Minibinder design against bacterial threonylcarbamoyl-AMP synthase

The binder covers a surface of bacterial threonylcarbamoyl-AMP synthase that runs from an exposed, aromatic loop, past an acidic patch, to a pocket lined by strands and loops. It is a 63-residue minibinder with two helices and a C-terminal tail.

Target sequence: MILQINAEHPQPRRIDQVIETLKAGGLIAYPTDTVYGIGCDIFNKKAVEKLHRLVSEIKGSPDHSPLAFICRDLSNIAEYALVSDYAYRSLRRMLPGPYTFVLPATKLVPNVMLNKRKTVGIRVPDHPVALRIVERLGHPIATTSATHSDGDLIPDPWTIDDLYGHHIDIVIDGGYVFPQPSTVIDFCGDLPQLIRQGKGPLGDLEYVEML

Starting binder sequence: DTDAKILKKLEKLAEKFEKTLDKNDKKERELFRFLVRIYQKLEKKVRKKSGFKTKDSYFDNLD

At the start, the binder's helices lie against target Tyr176 and Phe178, and the second helix forms salt bridges with target Asp150, Asp152 and Asp156. The tail ends in the pocket, beside target Val35 and Arg123. All structures and outcomes here are computed, not measured. Mutations always refer to the binder.

When R37N, F59Q and D63Q are applied, contact with the target should persist unchanged. Binder Asn37 gives up the arginine's salt bridges to target Asp150 and Asp152. Binder Gln59 loses the packing on target Val102 and Ile195, while Gln63 trades a salt bridge with target Arg123 for hydrogen bonds to Tyr30, Arg123 and Thr143. Gains and losses may cancel, and the starting design stays.

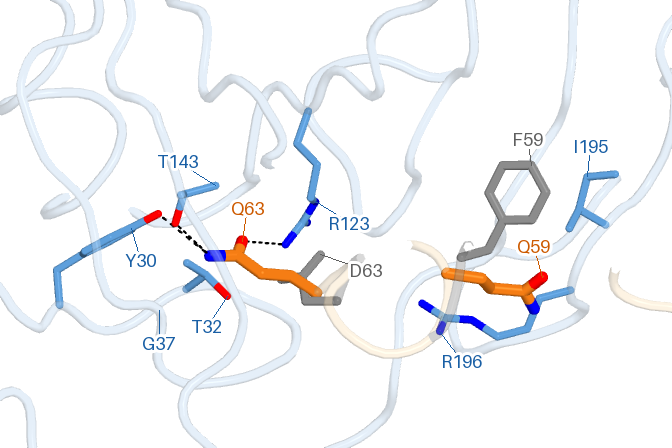
D63Q and F59Q near target Tyr30, Arg123, Thr143 and Ile195, with old side chains gray, new ones orange and target residues blue. Each close-up shows one of several predicted models, with close polar atoms joined by dashes; the discussion ignores those that don't recur across predictions.

For the F52T candidate, binding is expected to stay level with the starting design. The phenylalanine in the binder's tail only grazes target Met210, and threonine makes no lasting contact, so there seems little to lose. The mutation is not kept.

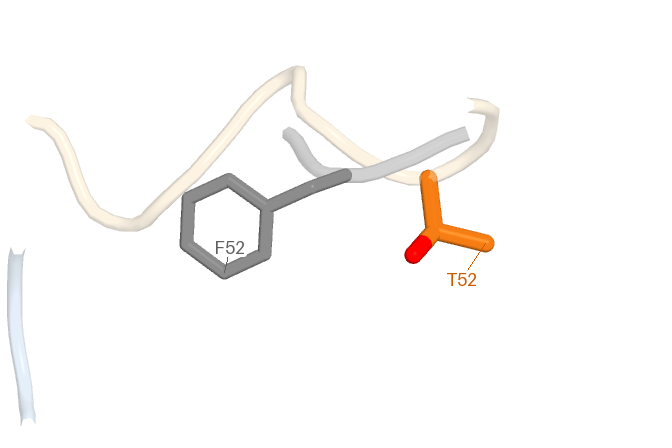
F52T, with the old binder laid onto the new pose and no target residue close enough to draw.

With D63L, the modelled association seems to hold. The binder's last residue loses its salt bridge to target Arg123 but packs against Val35, Gly37 and Thr143 through Ser145, keeping its backbone bonds to target Ser182. Nonpolar packing apparently makes up for the lost charge pair. The starting design remains the reference.

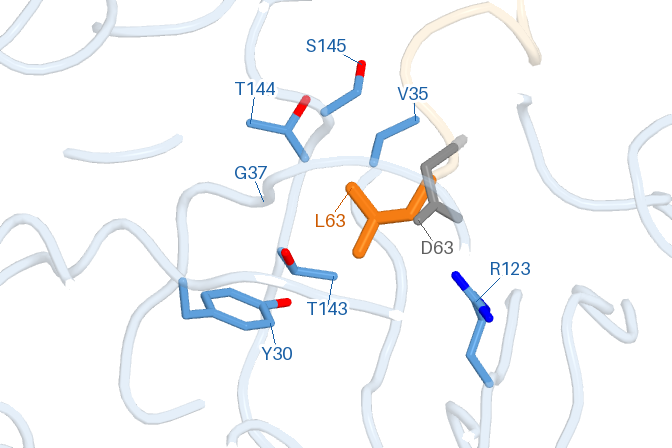
D63L among target Val35, Gly37, Arg123, Thr143 and Ser145.

The binder is next changed by R29K, R37Y and N61R, with no net effect on predicted binding. Binder Lys29 settles on target Tyr176, but Tyr37 loses the salt bridges to the acidic patch. Binder Arg61 exchanges hydrogen bonds to target Lys59 and Ser61 for packing on Pro66. These trades seem to balance, and none is kept.

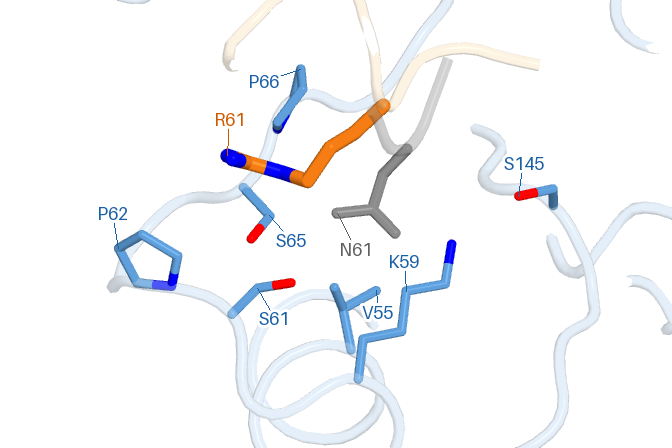
N61R beside target Lys59, Ser61 and Pro66.

The candidate with E15I and L62F is predicted to engage the target more strongly than the starting design. On the binder's first helix, Glu15 has no steady contact, whereas isoleucine packs on target Phe178. In the tail, Phe62 keeps the leucine's contacts with target Pro66, Ala68 and Thr100 and also reaches Gly121. Both add nonpolar packing, so either may be responsible. This becomes the best design so far.

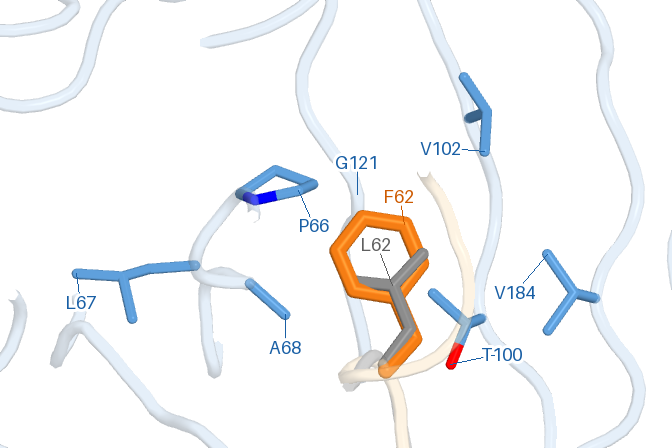
L62F among target Pro66, Ala68, Thr100 and Gly121.

The predicted effect of Y39M and N61Q is detrimental. Before the change, binder Tyr39 rests on target Phe178, and binder Asn61 hydrogen-bonds to target Lys59, Ser61 and Ser65. The candidate cannot be placed reliably on the target, so its contacts offer no explanation. It is dropped.

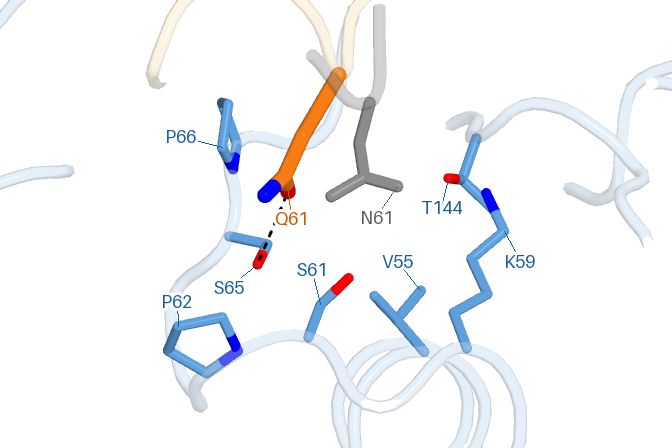
N61Q near target Lys59, Ser61 and Ser65.

When K55Q and N61E are applied, predicted binding should stay as it is. Binder position 55 loses its packing on target Leu211. Binder Glu61 forms a salt bridge with target Lys59 and hydrogen bonds to Ser61 and Thr144. An acid suits that lysine, but the pair yields no overall gain and is set aside.

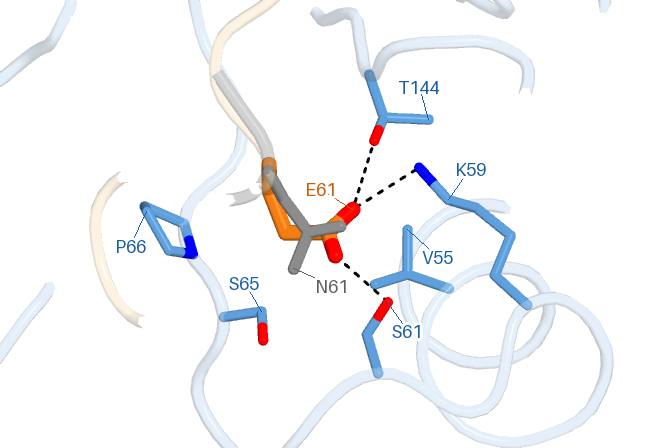
N61E with target Val55, Lys59, Ser61 and Thr144.

With Q40R, F52Q and D63I in place, binding is expected to decrease relative to the best design so far. Binder Arg40 loses the glutamine's hydrogen bond to the target Leu153 backbone, and nearby Arg37 lets go of target His148. Binder Gln52 remains peripheral, while Ile63 packs into the pocket but forfeits the salt bridge to target Arg123. The loosened second helix is one possible cause. The candidate is discarded.

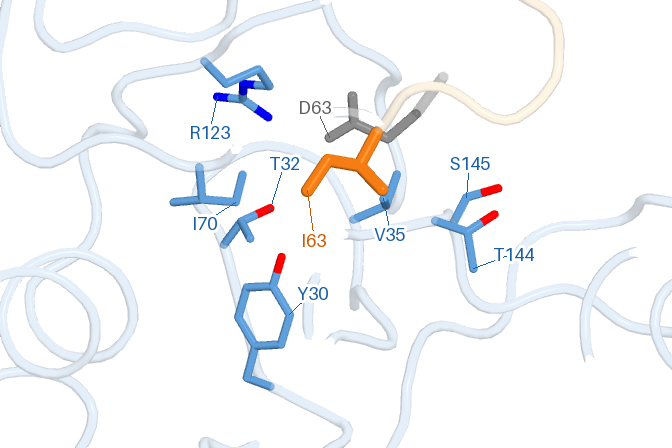
D63I among target Val35, Ile70, Arg123 and Thr144.

With A14L, K23T and D63L, the modelled association seems to improve. Binder Leu14 offers target Phe178 more nonpolar surface than alanine, and Thr23 packs on target Tyr176, which the lysine only brushes. Binder Leu63 occupies the pocket as before, and Glu18 gains a hydrogen bond to the target Phe178 backbone. Since D63L alone is neutral in the starting design, the gain may come from the aromatic loop or from the combination. All three are carried forward.

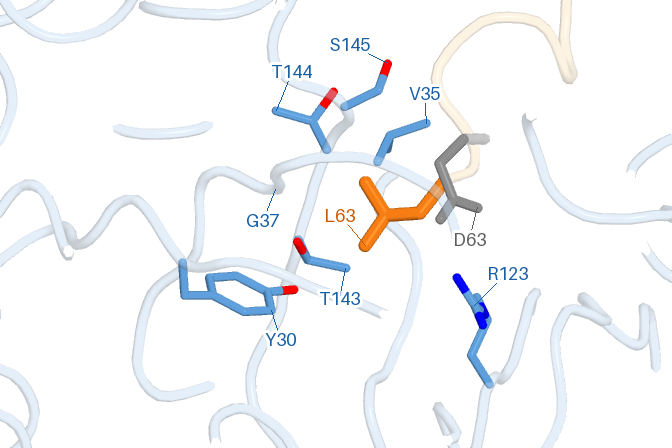
D63L beside target Val35, Gly37, Thr143, Thr144 and Ser145.

The binder is then changed by E18Q and L63Y, and predicted binding is impaired. Binder Gln18 still bonds to the target Phe178 backbone. Binder Tyr63 leaves target Gly37, Thr143 and Thr144 for Leu153 and Pro181, and binder Asn61 loses its bonds to target Lys59, Ser61 and Ser145. The ring may be too large for the leucine's place, disturbing the tail. Neither mutation is kept.

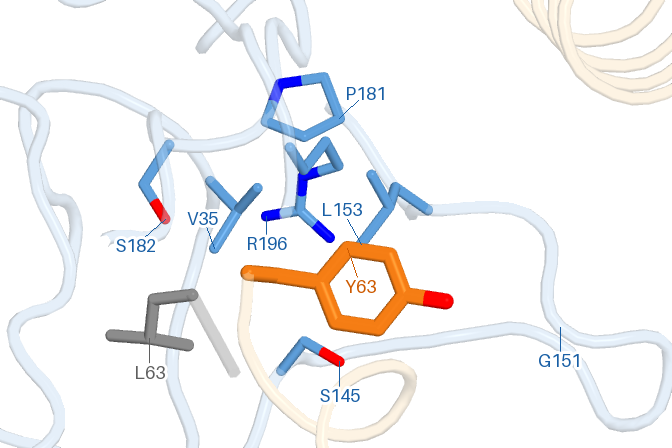
L63Y near target Val35, Ser145, Leu153 and Pro181.

The candidate with F32Y, Y39L and L63W is predicted to engage the target far less strongly than the best design so far. Binder Tyr32 loses contact with target Phe178, which Leu39 still touches. Binder Trp63, like the tyrosine, shifts toward target Leu153 and Pro181, and binder Asn61 again loses hydrogen bonds. The repeat suggests a size limit in the pocket, though the helix mutations may contribute. The candidate is dropped.

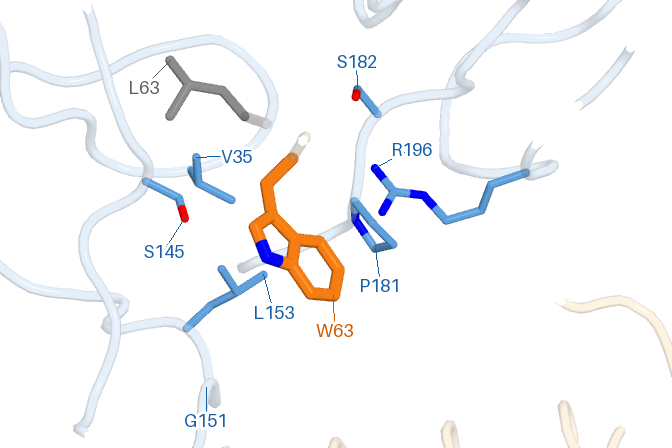
L63W near target Val35, Leu153, Pro181 and Arg196.

The computed effect of I15L, E18A and L63N is unfavorable. Binder Leu15 still packs on target Phe178, but Ala18 is too short to keep the glutamate's packing or its bond to that residue's backbone. Binder Asn63 replaces much of the leucine's packing with hydrogen bonds to target Thr143 and Ser145. Polar residues at 63 are tolerated earlier, so losing Glu18 is a plausible cause. None is retained.

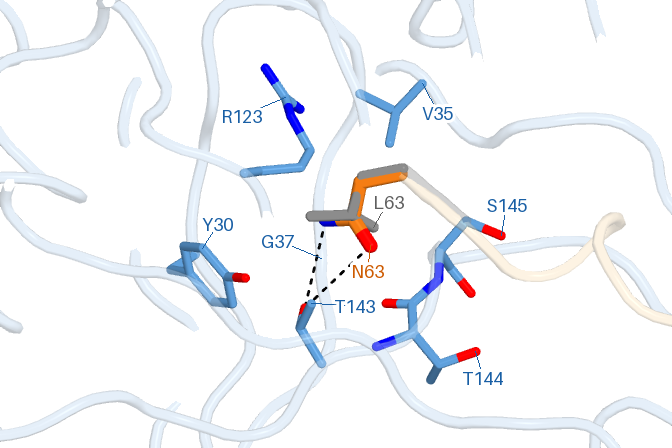
L63N with target Val35, Thr143 and Ser145.

When K53G is applied, predicted binding should strengthen. The lysine in the binder's tail has no steady contact, and glycine only skims target Ile195 and Met210. However, neighboring binder Phe52 now packs on target Leu194, Arg196 and Glu209. The benefit seems indirect, perhaps because glycine permits a backbone shape that seats the tail better. This is now the best design so far.

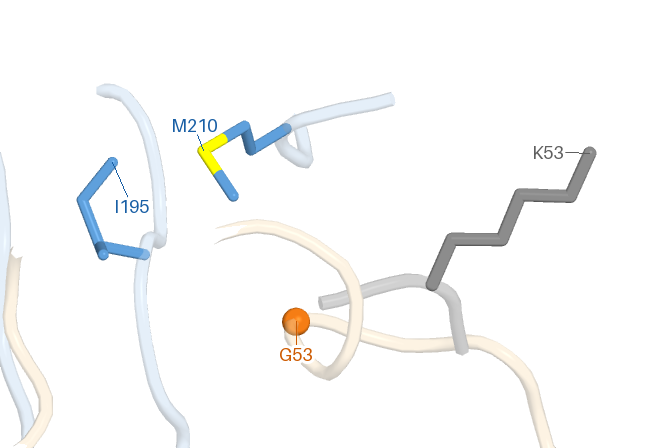
K53G near target Ile195 and Met210, with the old binder laid onto the new pose.

For F32Y alone, binding is expected to stay level with the best design so far. Binder Tyr32 keeps target Pro155 and Tyr176 but loses Phe178, which binder Val36 picks up. This points to the other mutations as the likelier source of the large drop in the earlier F32Y candidate. Phenylalanine stays.

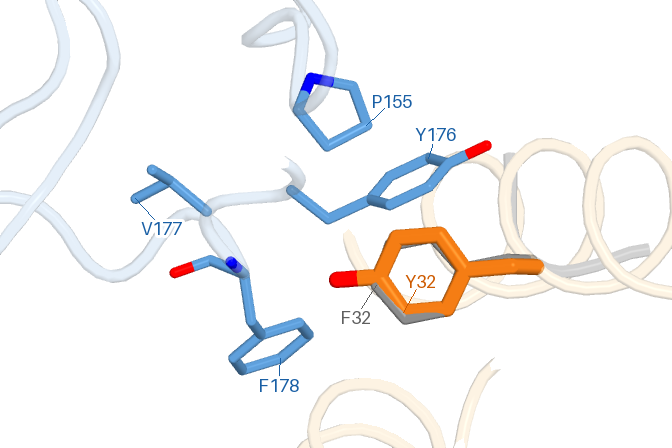
F32Y beside target Pro155, Tyr176 and Phe178.

With E11R, F59V and N61L, the modelled association seems to deteriorate sharply. Binder Arg11 still packs on target Phe178, but Glu18 loses its hold there. The smaller binder Val59 no longer reaches target Val102, and Leu61 cannot make the asparagine's side-chain hydrogen bonds to target Lys59 and Ser61. Losses at both ends of the interface may add up, and the candidate is discarded.

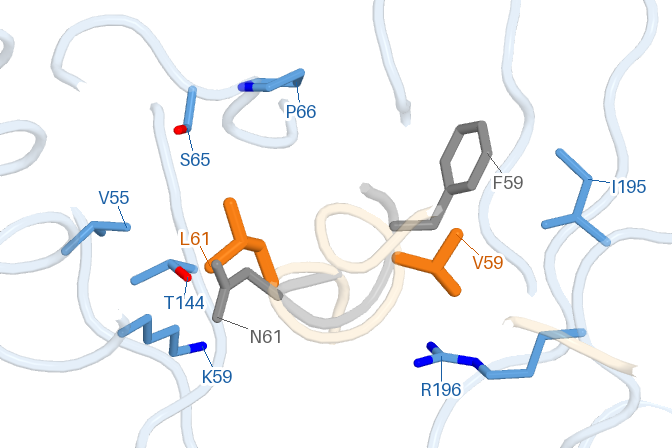
N61L and F59V near target Val55, Lys59, Ser65, Ile195 and Arg196.

The binder is changed by R33F, F52S and Y58D, and predicted binding falls steeply. Binder Phe33 packs on target Pro155 and Tyr176 but cannot form the salt bridge to Asp156. Binder Ser52 loses the packing around target Arg196, and Asp58 gives up the tyrosine's contacts with target Asn115 and Arg117. Binder Glu18 also detaches from target Phe178. No single loss can be blamed, and nothing is kept.

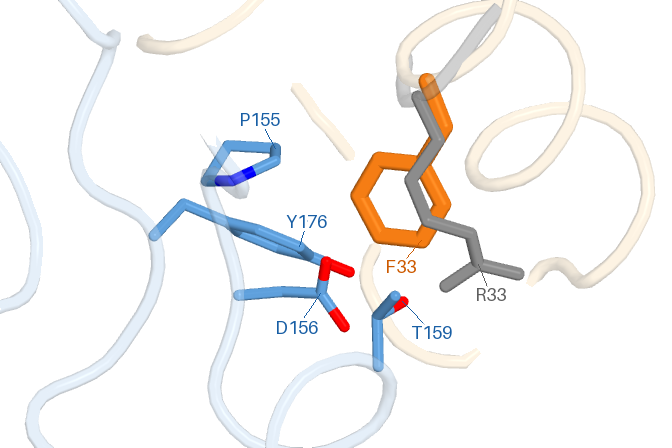
R33F near target Pro155, Asp156 and Tyr176.

The candidate with L21G and F59Y is predicted to engage the target more strongly than the best design so far. Binder Gly21 largely gives up the leucine's contact with target Tyr176, but binder Phe17 and the Asp22 backbone take over, and Thr23 reaches target Trp158. Binder Tyr59 preserves the packing on target Val102 and Ile195. Glycine may let the loop between the helices settle closer, though its share cannot be separated. The gain comes even though binder Phe52 loses its recent packing. Both mutations are kept.

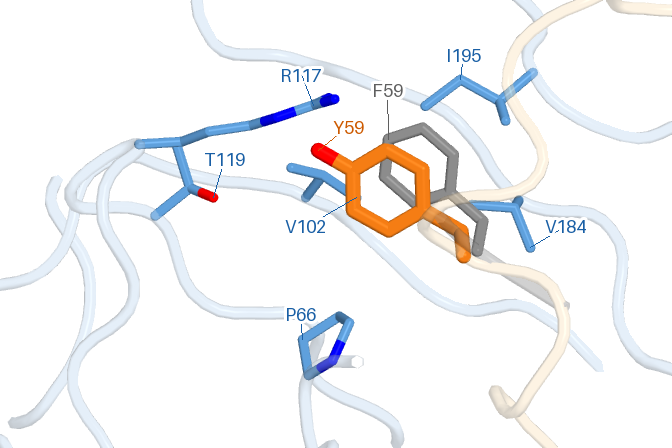
F59Y near target Pro66, Val102, Arg117 and Ile195.

This candidate is the best overall, carrying A14L, E15I, L21G, K23T, K53G, F59Y, L62F and D63L. It is predicted to bind far better than the starting design, and its modelled interface is confident.

Final binder sequence: DTDAKILKKLEKLLIKFEKTGDTNDKKERELFRFLVRIYQKLEKKVRKKSGFGTKDSYYDNFL

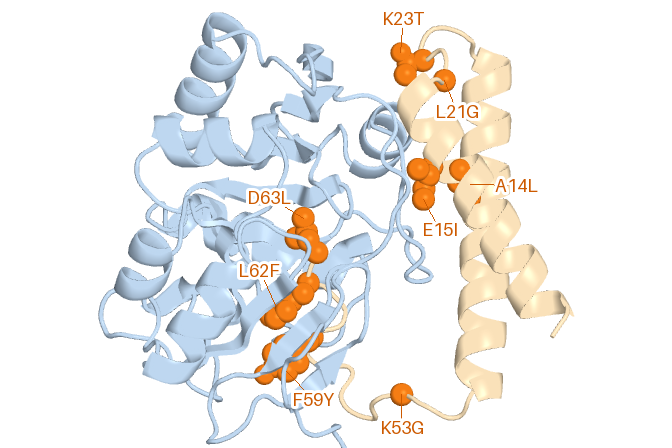
The final complex, with the target pale blue, the binder pale orange and side chains that differ from the start as orange spheres.

The predictions favor nonpolar cover for target Phe178, supplied by binder Leu14, Ile15, Phe32 and Tyr39, with Glu18 bonding to its backbone. Target Tyr176 is held by binder Phe17, Thr23 and Arg29. Binder Arg33, Arg37 and Lys44 complement the target's acidic patch, although candidates lacking Arg37 can hold level.

In the tail, the predictions favor aromatic rings at binder positions 58, 59 and 62, against target Pro66, Val102 and Ala68 respectively, and a polar residue such as asparagine or glutamate at 61. Binder position 63 suits a medium-sized side chain such as leucine, with its backbone bonded to target Ser182. Glycine helps at 53 and may help at 21.

Changes to avoid are large rings at binder position 63, leucine at 61, replacement of Arg33, Tyr39 or Tyr58, and anything that pulls Glu18 away from target Phe178. These warnings come from candidates with several mutations, so each is an inference about predicted binding.